# Shaping a minibinder for a LuxR family transcriptional regulator

The target is a LuxR family transcriptional regulator, with this sequence: MKALFAALLIAGVMHNAPALARTSSASPLIGRWTVDVSRLPMPPEARPKSATIAFADAGEGKWTTHVDIVDAGGGESHAVGTTALDGTAAPVQGSPEADTVALKSPAPNVLVMALAREGVPASTRVYAVAADGKSLVETAVYFGDNGLPIMRTHYFTRVR

The starting minibinder is: MLFDFFEYDEEYDEAFAEAAVEAYRSSKKLGMDEESAKKLAKEFFEELKKAFKEYEKELEEEEE

Here is the predicted structure of the unmutated complex.
Amino acid sequence: MKALFAALLIAGVMHNAPALARTSSASPLIGRWTVDVSRLPMPPEARPKSATIAFADAGEGKWTTHVDIVDAGGGESHAVGTTALDGTAAPVQGSPEADTVALKSPAPNVLVMALAREGVPASTRVYAVAADGKSLVETAVYFGDNGLPIMRTHYFTRVR
Amino acid sequence: MLFDFFEYDEEYDEAFAEAAVEAYRSSKKLGMDEESAKKLAKEFFEELKKAFKEYEKELEEEEE
């Protein structure tokens, strides 16, 4: 069960980007991001056909996170959770890894995500948007059943 | 303090340190001893810095 969902899964503040009228009021993390499957640390035949993560402003200081995966066999999974950016744990539905999510944004381009199941930590993930605003790196630590942590890095590109 | 444990080279490193502290706390909650939890947090902090720095350098080379 630490398959695809677990493997997916954690500041460039532009120094001057005058072209966009309202960009200063929106996080560079907001949007939809697709993983570069060719860079996933798995055999080509085991790689998902696609995996995306999306962050959306849900109002009242909360964000909704969607993770959508189409696995190698065409099976689909869809996880969704809504929580504040203050570390408050909230339910997540559809995740094989976790039943709760907590978020913090310690820098404008950095999001820290903590996933847990029945109060037991599952992973800590960090999402960082590069200076180009179009590239996102996830660096994660997973806490396995045998207690040996695994660290993985995944590379995403903005879809729109 | 765990923040004194980390070496900060770039402006984003403080944010990465916060993330490493969260990994430390998770490790302790899972029953890891203090030395192991600190070691994991430092390793995660270093990996965060490395991954972001390397990716940004890769992207800069593509822009030219």
């Amino acid at each position: 069960m630490k398959a695809l969902f677990a493997a997916l899964l954690i500041a460039g503040v532009m120094h001057n980007a005058p072209a966009l009228a309202r960009t200063s009021s929106a996080s560079p993390l907001i949007g939809r991001w697709t993983v570069d499957v060719s860079r996933l640390p798995m055999p080509p035949e085991a790689r998902p056909k696609s995996a995306t993560i999306a962050f959306a402003d849900a109002g009242e200081g909360k964000w909704t996170t969607h993770v959508d995966i189409v696995d190698a066999g065409g099976g689909e999974s869809h996880a969704v959770g809504t929580t504040a950016l203050d570390g408050t744990a909230a339910p997540v539905q559809g995740s094989p890894e976790a039943d709760t999510v907590a978020l913090k944004s310690p820098a404008p381009n950095v999001l820290v995500m903590a996933l847990a199941r029945e109060g037991v930590p599952a992973s800590t993930r960090v999402y960082a948007v590069a200076a180009d605003g179009k590239s996102l790196v996830e660096t994660a630590v997973y806490f396995g059943d045998n207690g040996l942590p695994i660290m993985r890095t995944h590379y995403f590109t903005r879809v729109r | 303090m765990l923040f004194d444990f980390f070496e900060y080279d770039e402006e984003y490193d403080e944010a990465f340190a916060e993330a490493a502290v969260e990994a430390y706390r998770s490790s302790k909650k899972l029953g890891m001893d203090e030395e192991s939890a600190k070691k994991l947090a430092k390793e995660f902090f270093e990996e965060l810095k490395k991954a972001f720095k390397e990716y940004e350098k890769e992207l800069e080379e593509e822009e030219e």

All structures and binding outcomes here come from computation, not measurement.

## The middle of helix 2 and the flanking contacts

With the starting design as the template, or best design so far, L48Y sharply lowers predicted affinity. The binder's Leu48, on helix 2, rests against Val126 and Thr139 in the target's strands. The tyrosine variant has no reliable bound structure, so perhaps the ring is too bulky for this spot.

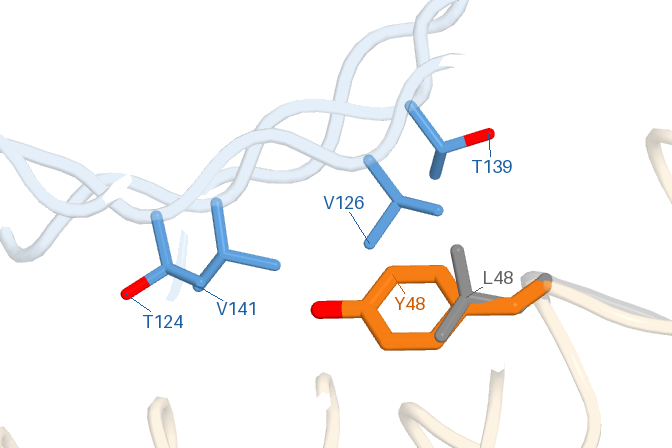
L48Y beside target Val126 and Thr139, with the old side chain gray, the new one orange and target residues blue. Here and below, any dashes link polar atoms that lie close in one sampled model; the text counts only contacts that most of the models share.

The variant combining L30F and E58N loses much of the template's predicted binding strength. The binder's Leu30, on helix 1, touches target Pro121 and Phe143, while its Glu58, on helix 2, forms a salt bridge with target Arg39. The variant cannot be placed with confidence. Added bulk, lost charge or both could be responsible.

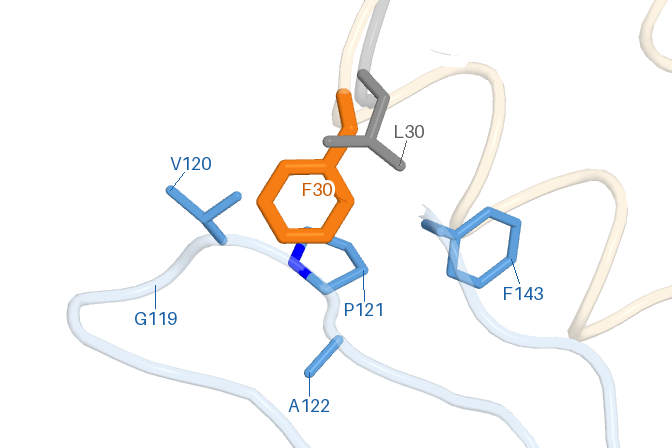
L30F, laid onto the earlier design's pose, near target Pro121 and Phe143.

The L48I variant shows improved predicted binding and becomes the template. Isoleucine meets the same target residues as leucine, Val126 and Thr139, but branches closer to the backbone. Nearby, target Val126 trades contact with binder Phe16 for binder Ala19, and binder Glu47 reaches target Thr139. The new shape may let both helices settle better onto the strands.

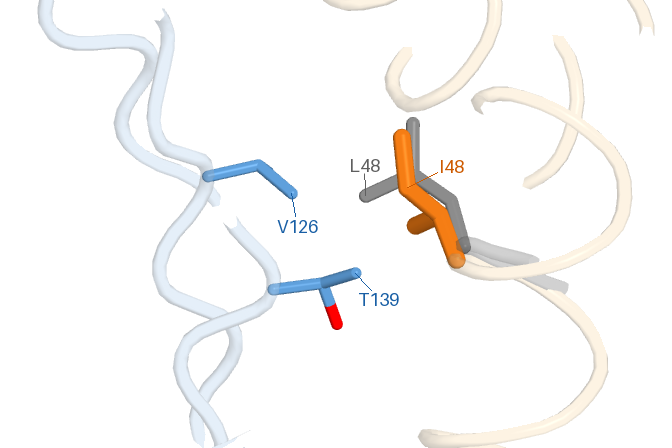
L48I with target Val126 and Thr139.

As far as predicted binding goes, I48W is highly detrimental. The binder's Ile48 fits against target Val126 and Thr139, whereas tryptophan yields no dependable arrangement. Together with the tyrosine result, this suggests room for a medium aliphatic side chain but not a large aromatic one.

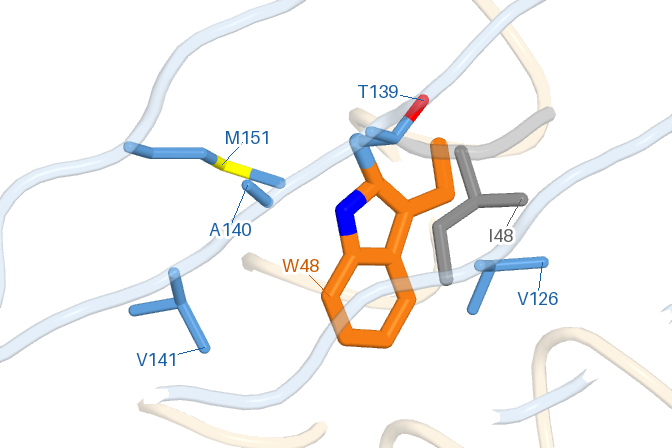
I48W among target Val126, Thr139, Val141 and Met151.

## Along the face of helix 2

F44I brings a large loss of predicted affinity. The binder's Phe44 spreads over target Thr124, Val126, Thr139, Ala140, Val141 and Met151, of which isoleucine retains only Val141 and Met151. Binder Leu40 also loses target Phe143. Being hydrophobic is apparently not enough here: the broad ring seems necessary to span the strands.

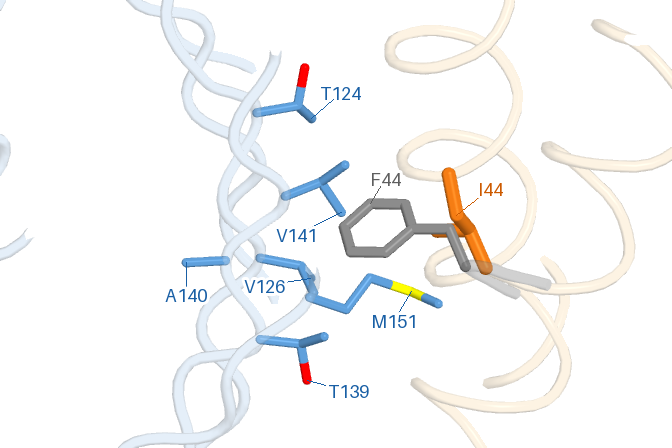
F44I with target Thr124, Val126, Thr139, Val141 and Met151.

The call for L40M with E56F is that predicted binding is down. At binder position 40, methionine keeps target Pro149 but exchanges Phe143 for Met151. Binder Glu56 touches target Ala130 and hydrogen-bonds to the Ala131 backbone, while phenylalanine cannot make that bond and only grazes Ala130. Binder Phe52 also loses target Val129, Ala130 and Val137. Either substitution could account for the decline.

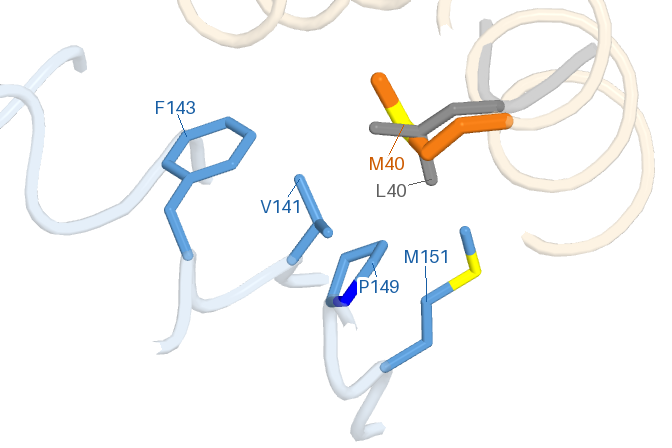
L40M near target Phe143, Pro149 and Met151.

Relative to the template, F44V with E58Q greatly lowers predicted affinity, and no trustworthy complex emerges. Valine removes the binder ring that covers the target's strands around Thr139 and Val141, and glutamine removes the charge paired with target Arg39. F44I makes the missing ring a plausible cause, though this pair cannot separate the effects.

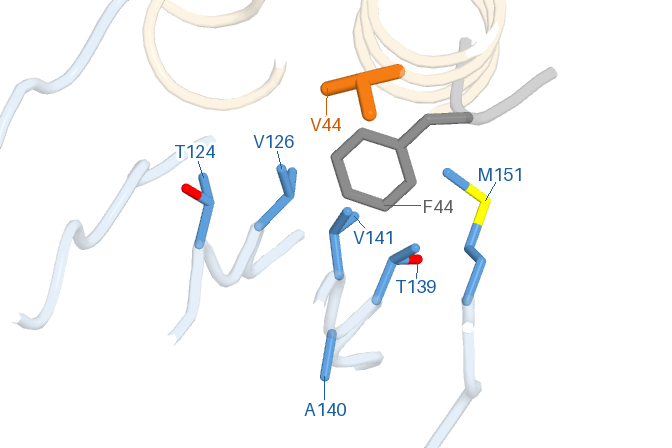
F44V beside target Thr124, Thr139, Val141 and Met151.

## Helix 1 and its partners on helix 2

The modelled interaction of the A15L and L59V variant is far weaker than the template's. Binder Ala15 sits against target Pro106 and Val110, and binder Leu59, late in helix 2, reaches target Ser135. The variant's placement is uncertain. Leucine might crowd the first site, or the shorter valine might fall short of the second.

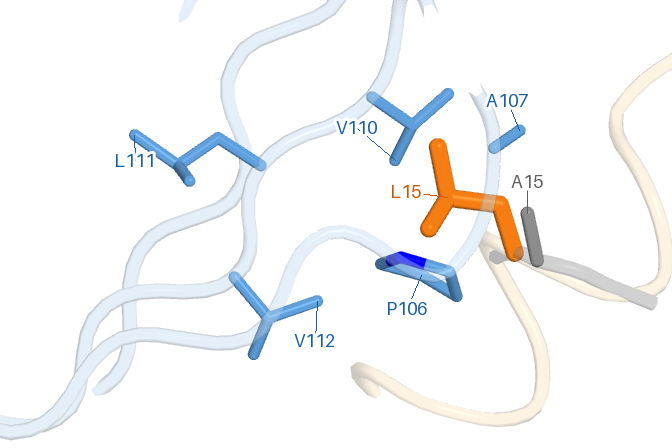
A15L, overlaid on the earlier design's pose, with target Pro106 and Val110.

The variant carrying A19Q and S26Q shows greatly reduced predicted binding. Both replace small side chains on helix 1: Ala19 faces target Val112 and Val126, and Ser26 faces target Pro121 and Phe143. No convincing bound structure results, possibly because long, polar glutamines fit poorly where the helix runs close to nonpolar surface.

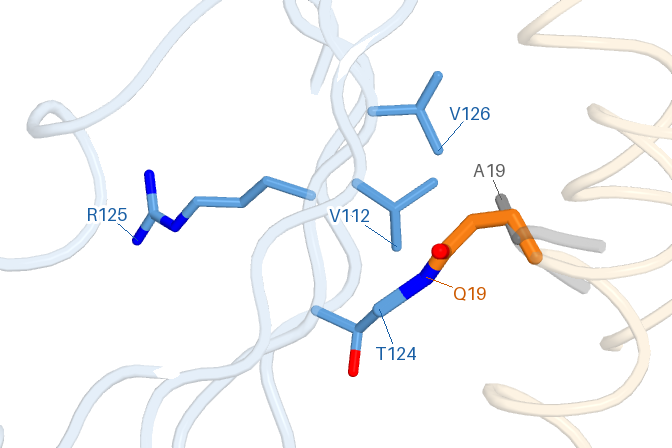
A19Q near target Val112, Thr124 and Val126.

For predicted binding, E22D with S26T is strongly detrimental. Binder Glu22 lies against target Val112 and Thr124, and aspartate keeps its charge with less reach. Threonine adds a methyl group where binder Ser26 meets target Pro121 and Phe143. Both replacements also tend to suit helices less well, but without a reliable complex the cause stays open.

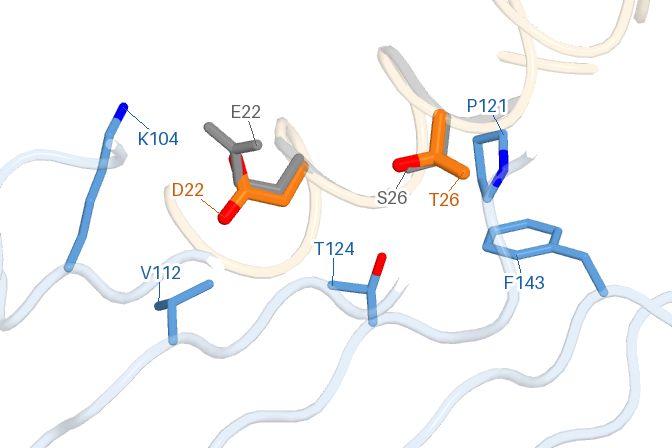
E22D and S26T, laid onto the earlier design's pose, with target Val112, Pro121, Thr124 and Phe143.

F16Y gives a loss of predicted affinity. The binder's Phe16 touches target Val110 and Ala128, while tyrosine keeps only Val110. The sole chemical difference is a hydroxyl, which may be hard to accommodate on this nonpolar patch.

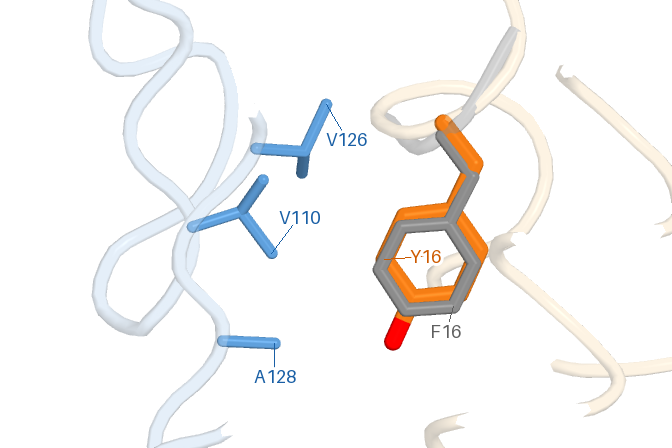
F16Y beside target Val110, Val126 and Ala128.

For L30Y with I48N, the prediction is that binding falls steeply. Binder Tyr30 keeps target Phe143 but leaves Pro121 for Val120 and Gly147. Binder Asn48 still touches target Val126 and Thr139, and binder Glu47 gains a hydrogen bond to target Thr153. Burying a polar amide in place of isoleucine could be costly even with the contacts intact, although the tyrosine may contribute too.

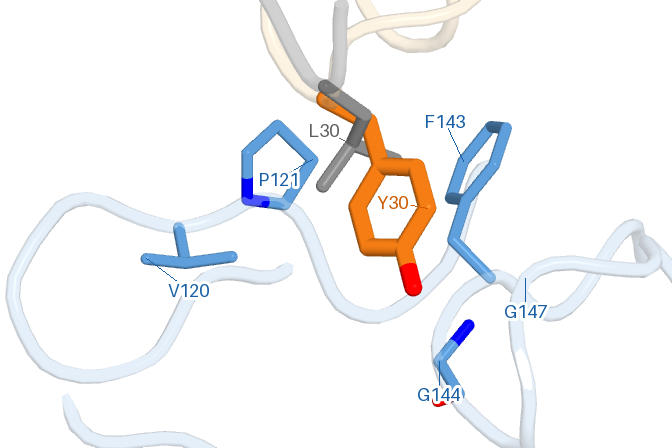
L30Y with target Val120, Pro121, Phe143 and Gly147.

Against the template, A15S with Y55L raises predicted affinity. Binder Ser15 keeps alanine's contacts with target Pro106 and Val110. On helix 2, Leu55 retains target Ser135, Val137 and Tyr155 and adds Ala130 and Leu136. Elsewhere, binder Glu18 gains target Lys104 and Val112, though binder Phe52 loses target Val137. Leucine may nestle in better than tyrosine, but neither substitution is tested alone. Both join L48I in the template.

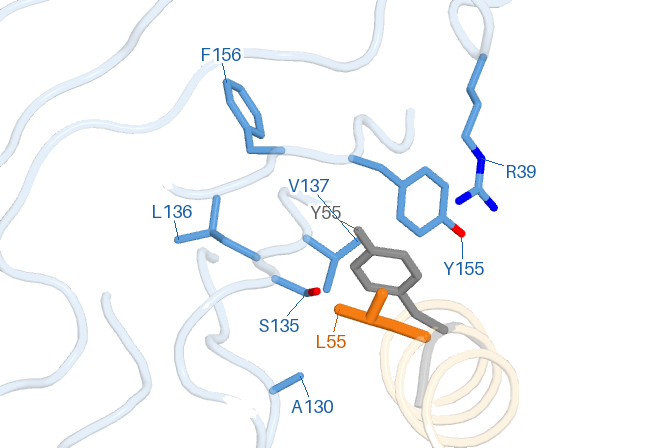
Y55L among target Ala130, Ser135, Leu136, Val137 and Tyr155.

## The target's strands and the loops beside them

The E22R and F44L variant makes a far weaker predicted interaction than this template. Despite reversing the charge, binder Arg22 keeps glutamate's contacts with target Ala114 and Thr124. Binder Leu44 holds target Val141 and Met151 but gives up Thr124, Thr139 and Ala140. That echoes F44I and suggests the ring matters, without ruling out a cost from arginine.

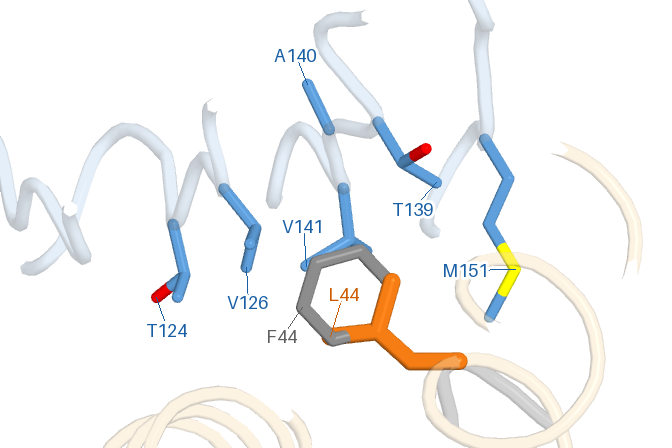
F44L with target Thr124, Thr139, Ala140, Val141 and Met151.

The S26E variant shows much poorer predicted binding. Like serine, glutamate touches target Pro121 and Phe143, but binder Glu18 loses its packing against target Lys104 and Val112, and binder Glu56 no longer rests on target Ala130. A larger, charged group on this nonpolar patch may shift the whole binder.

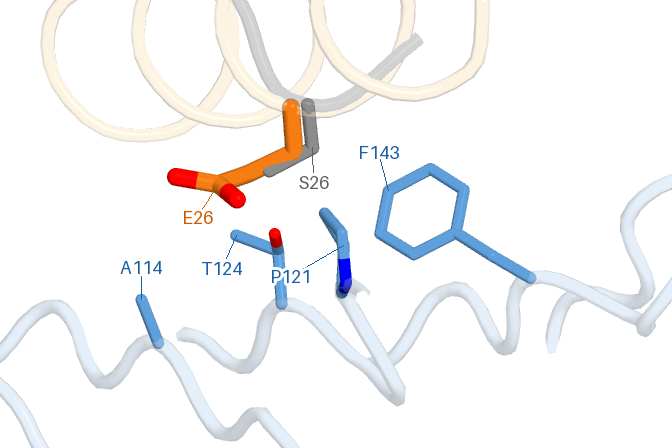
S26E near target Pro121 and Phe143.

In terms of predicted binding, S15Y is detrimental. Binder Ser15 meets target Pro106 and Val110, whereas tyrosine keeps Pro106 and swaps the strand residue Val110 for the loop residue Ala107. The ring may be too large to tuck in where serine does.

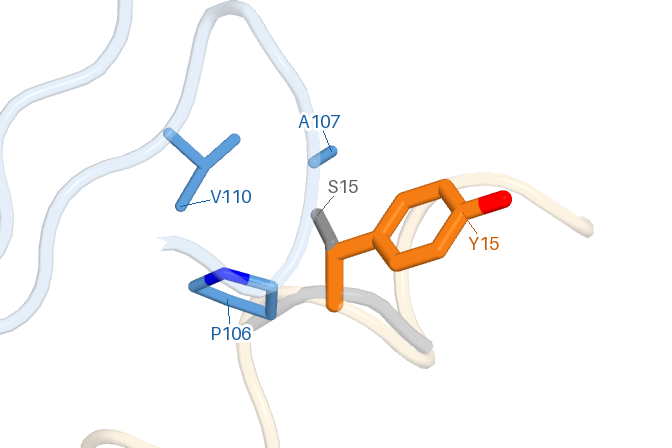
S15Y beside target Pro106, Ala107 and Val110.

## What this target wants from a binder

The best design carries A15S, L48I and Y55L, and is predicted to bind far better than the start. Its sequence is: MLFDFFEYDEEYDESFAEAAVEAYRSSKKLGMDEESAKKLAKEFFEEIKKAFKELEKELEEEEE

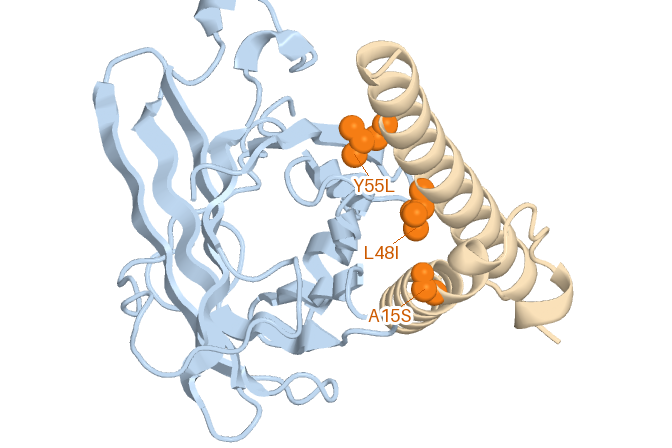
The whole final complex, with the target pale blue, the binder pale orange and the side chains changed by A15S, L48I and Y55L as orange spheres.

The predictions favor a largely hydrophobic face closely fitted to the target's strands. On helix 2, that means a broad phenylalanine at 44, spanning target Thr124, Thr139, Val141 and Met151, and a compact isoleucine at 48 against target Val126. Leucine at 55 is favored in combination with serine at 15.

On helix 1, they favor phenylalanine at 16 against target Val110 and Ala128, and small side chains at 15 and 26. Evidence from paired substitutions, which is less direct, supports keeping the binder's Ala19, Glu22, Leu30, Leu40 and Leu59, along with Glu56 for its backbone hydrogen bond and Glu58 for its salt bridge to target Arg39.

The predictions disfavor large aromatics at binder positions 15 and 48, smaller aliphatics at 44, an added hydroxyl at 16 and a long, charged side chain at 26.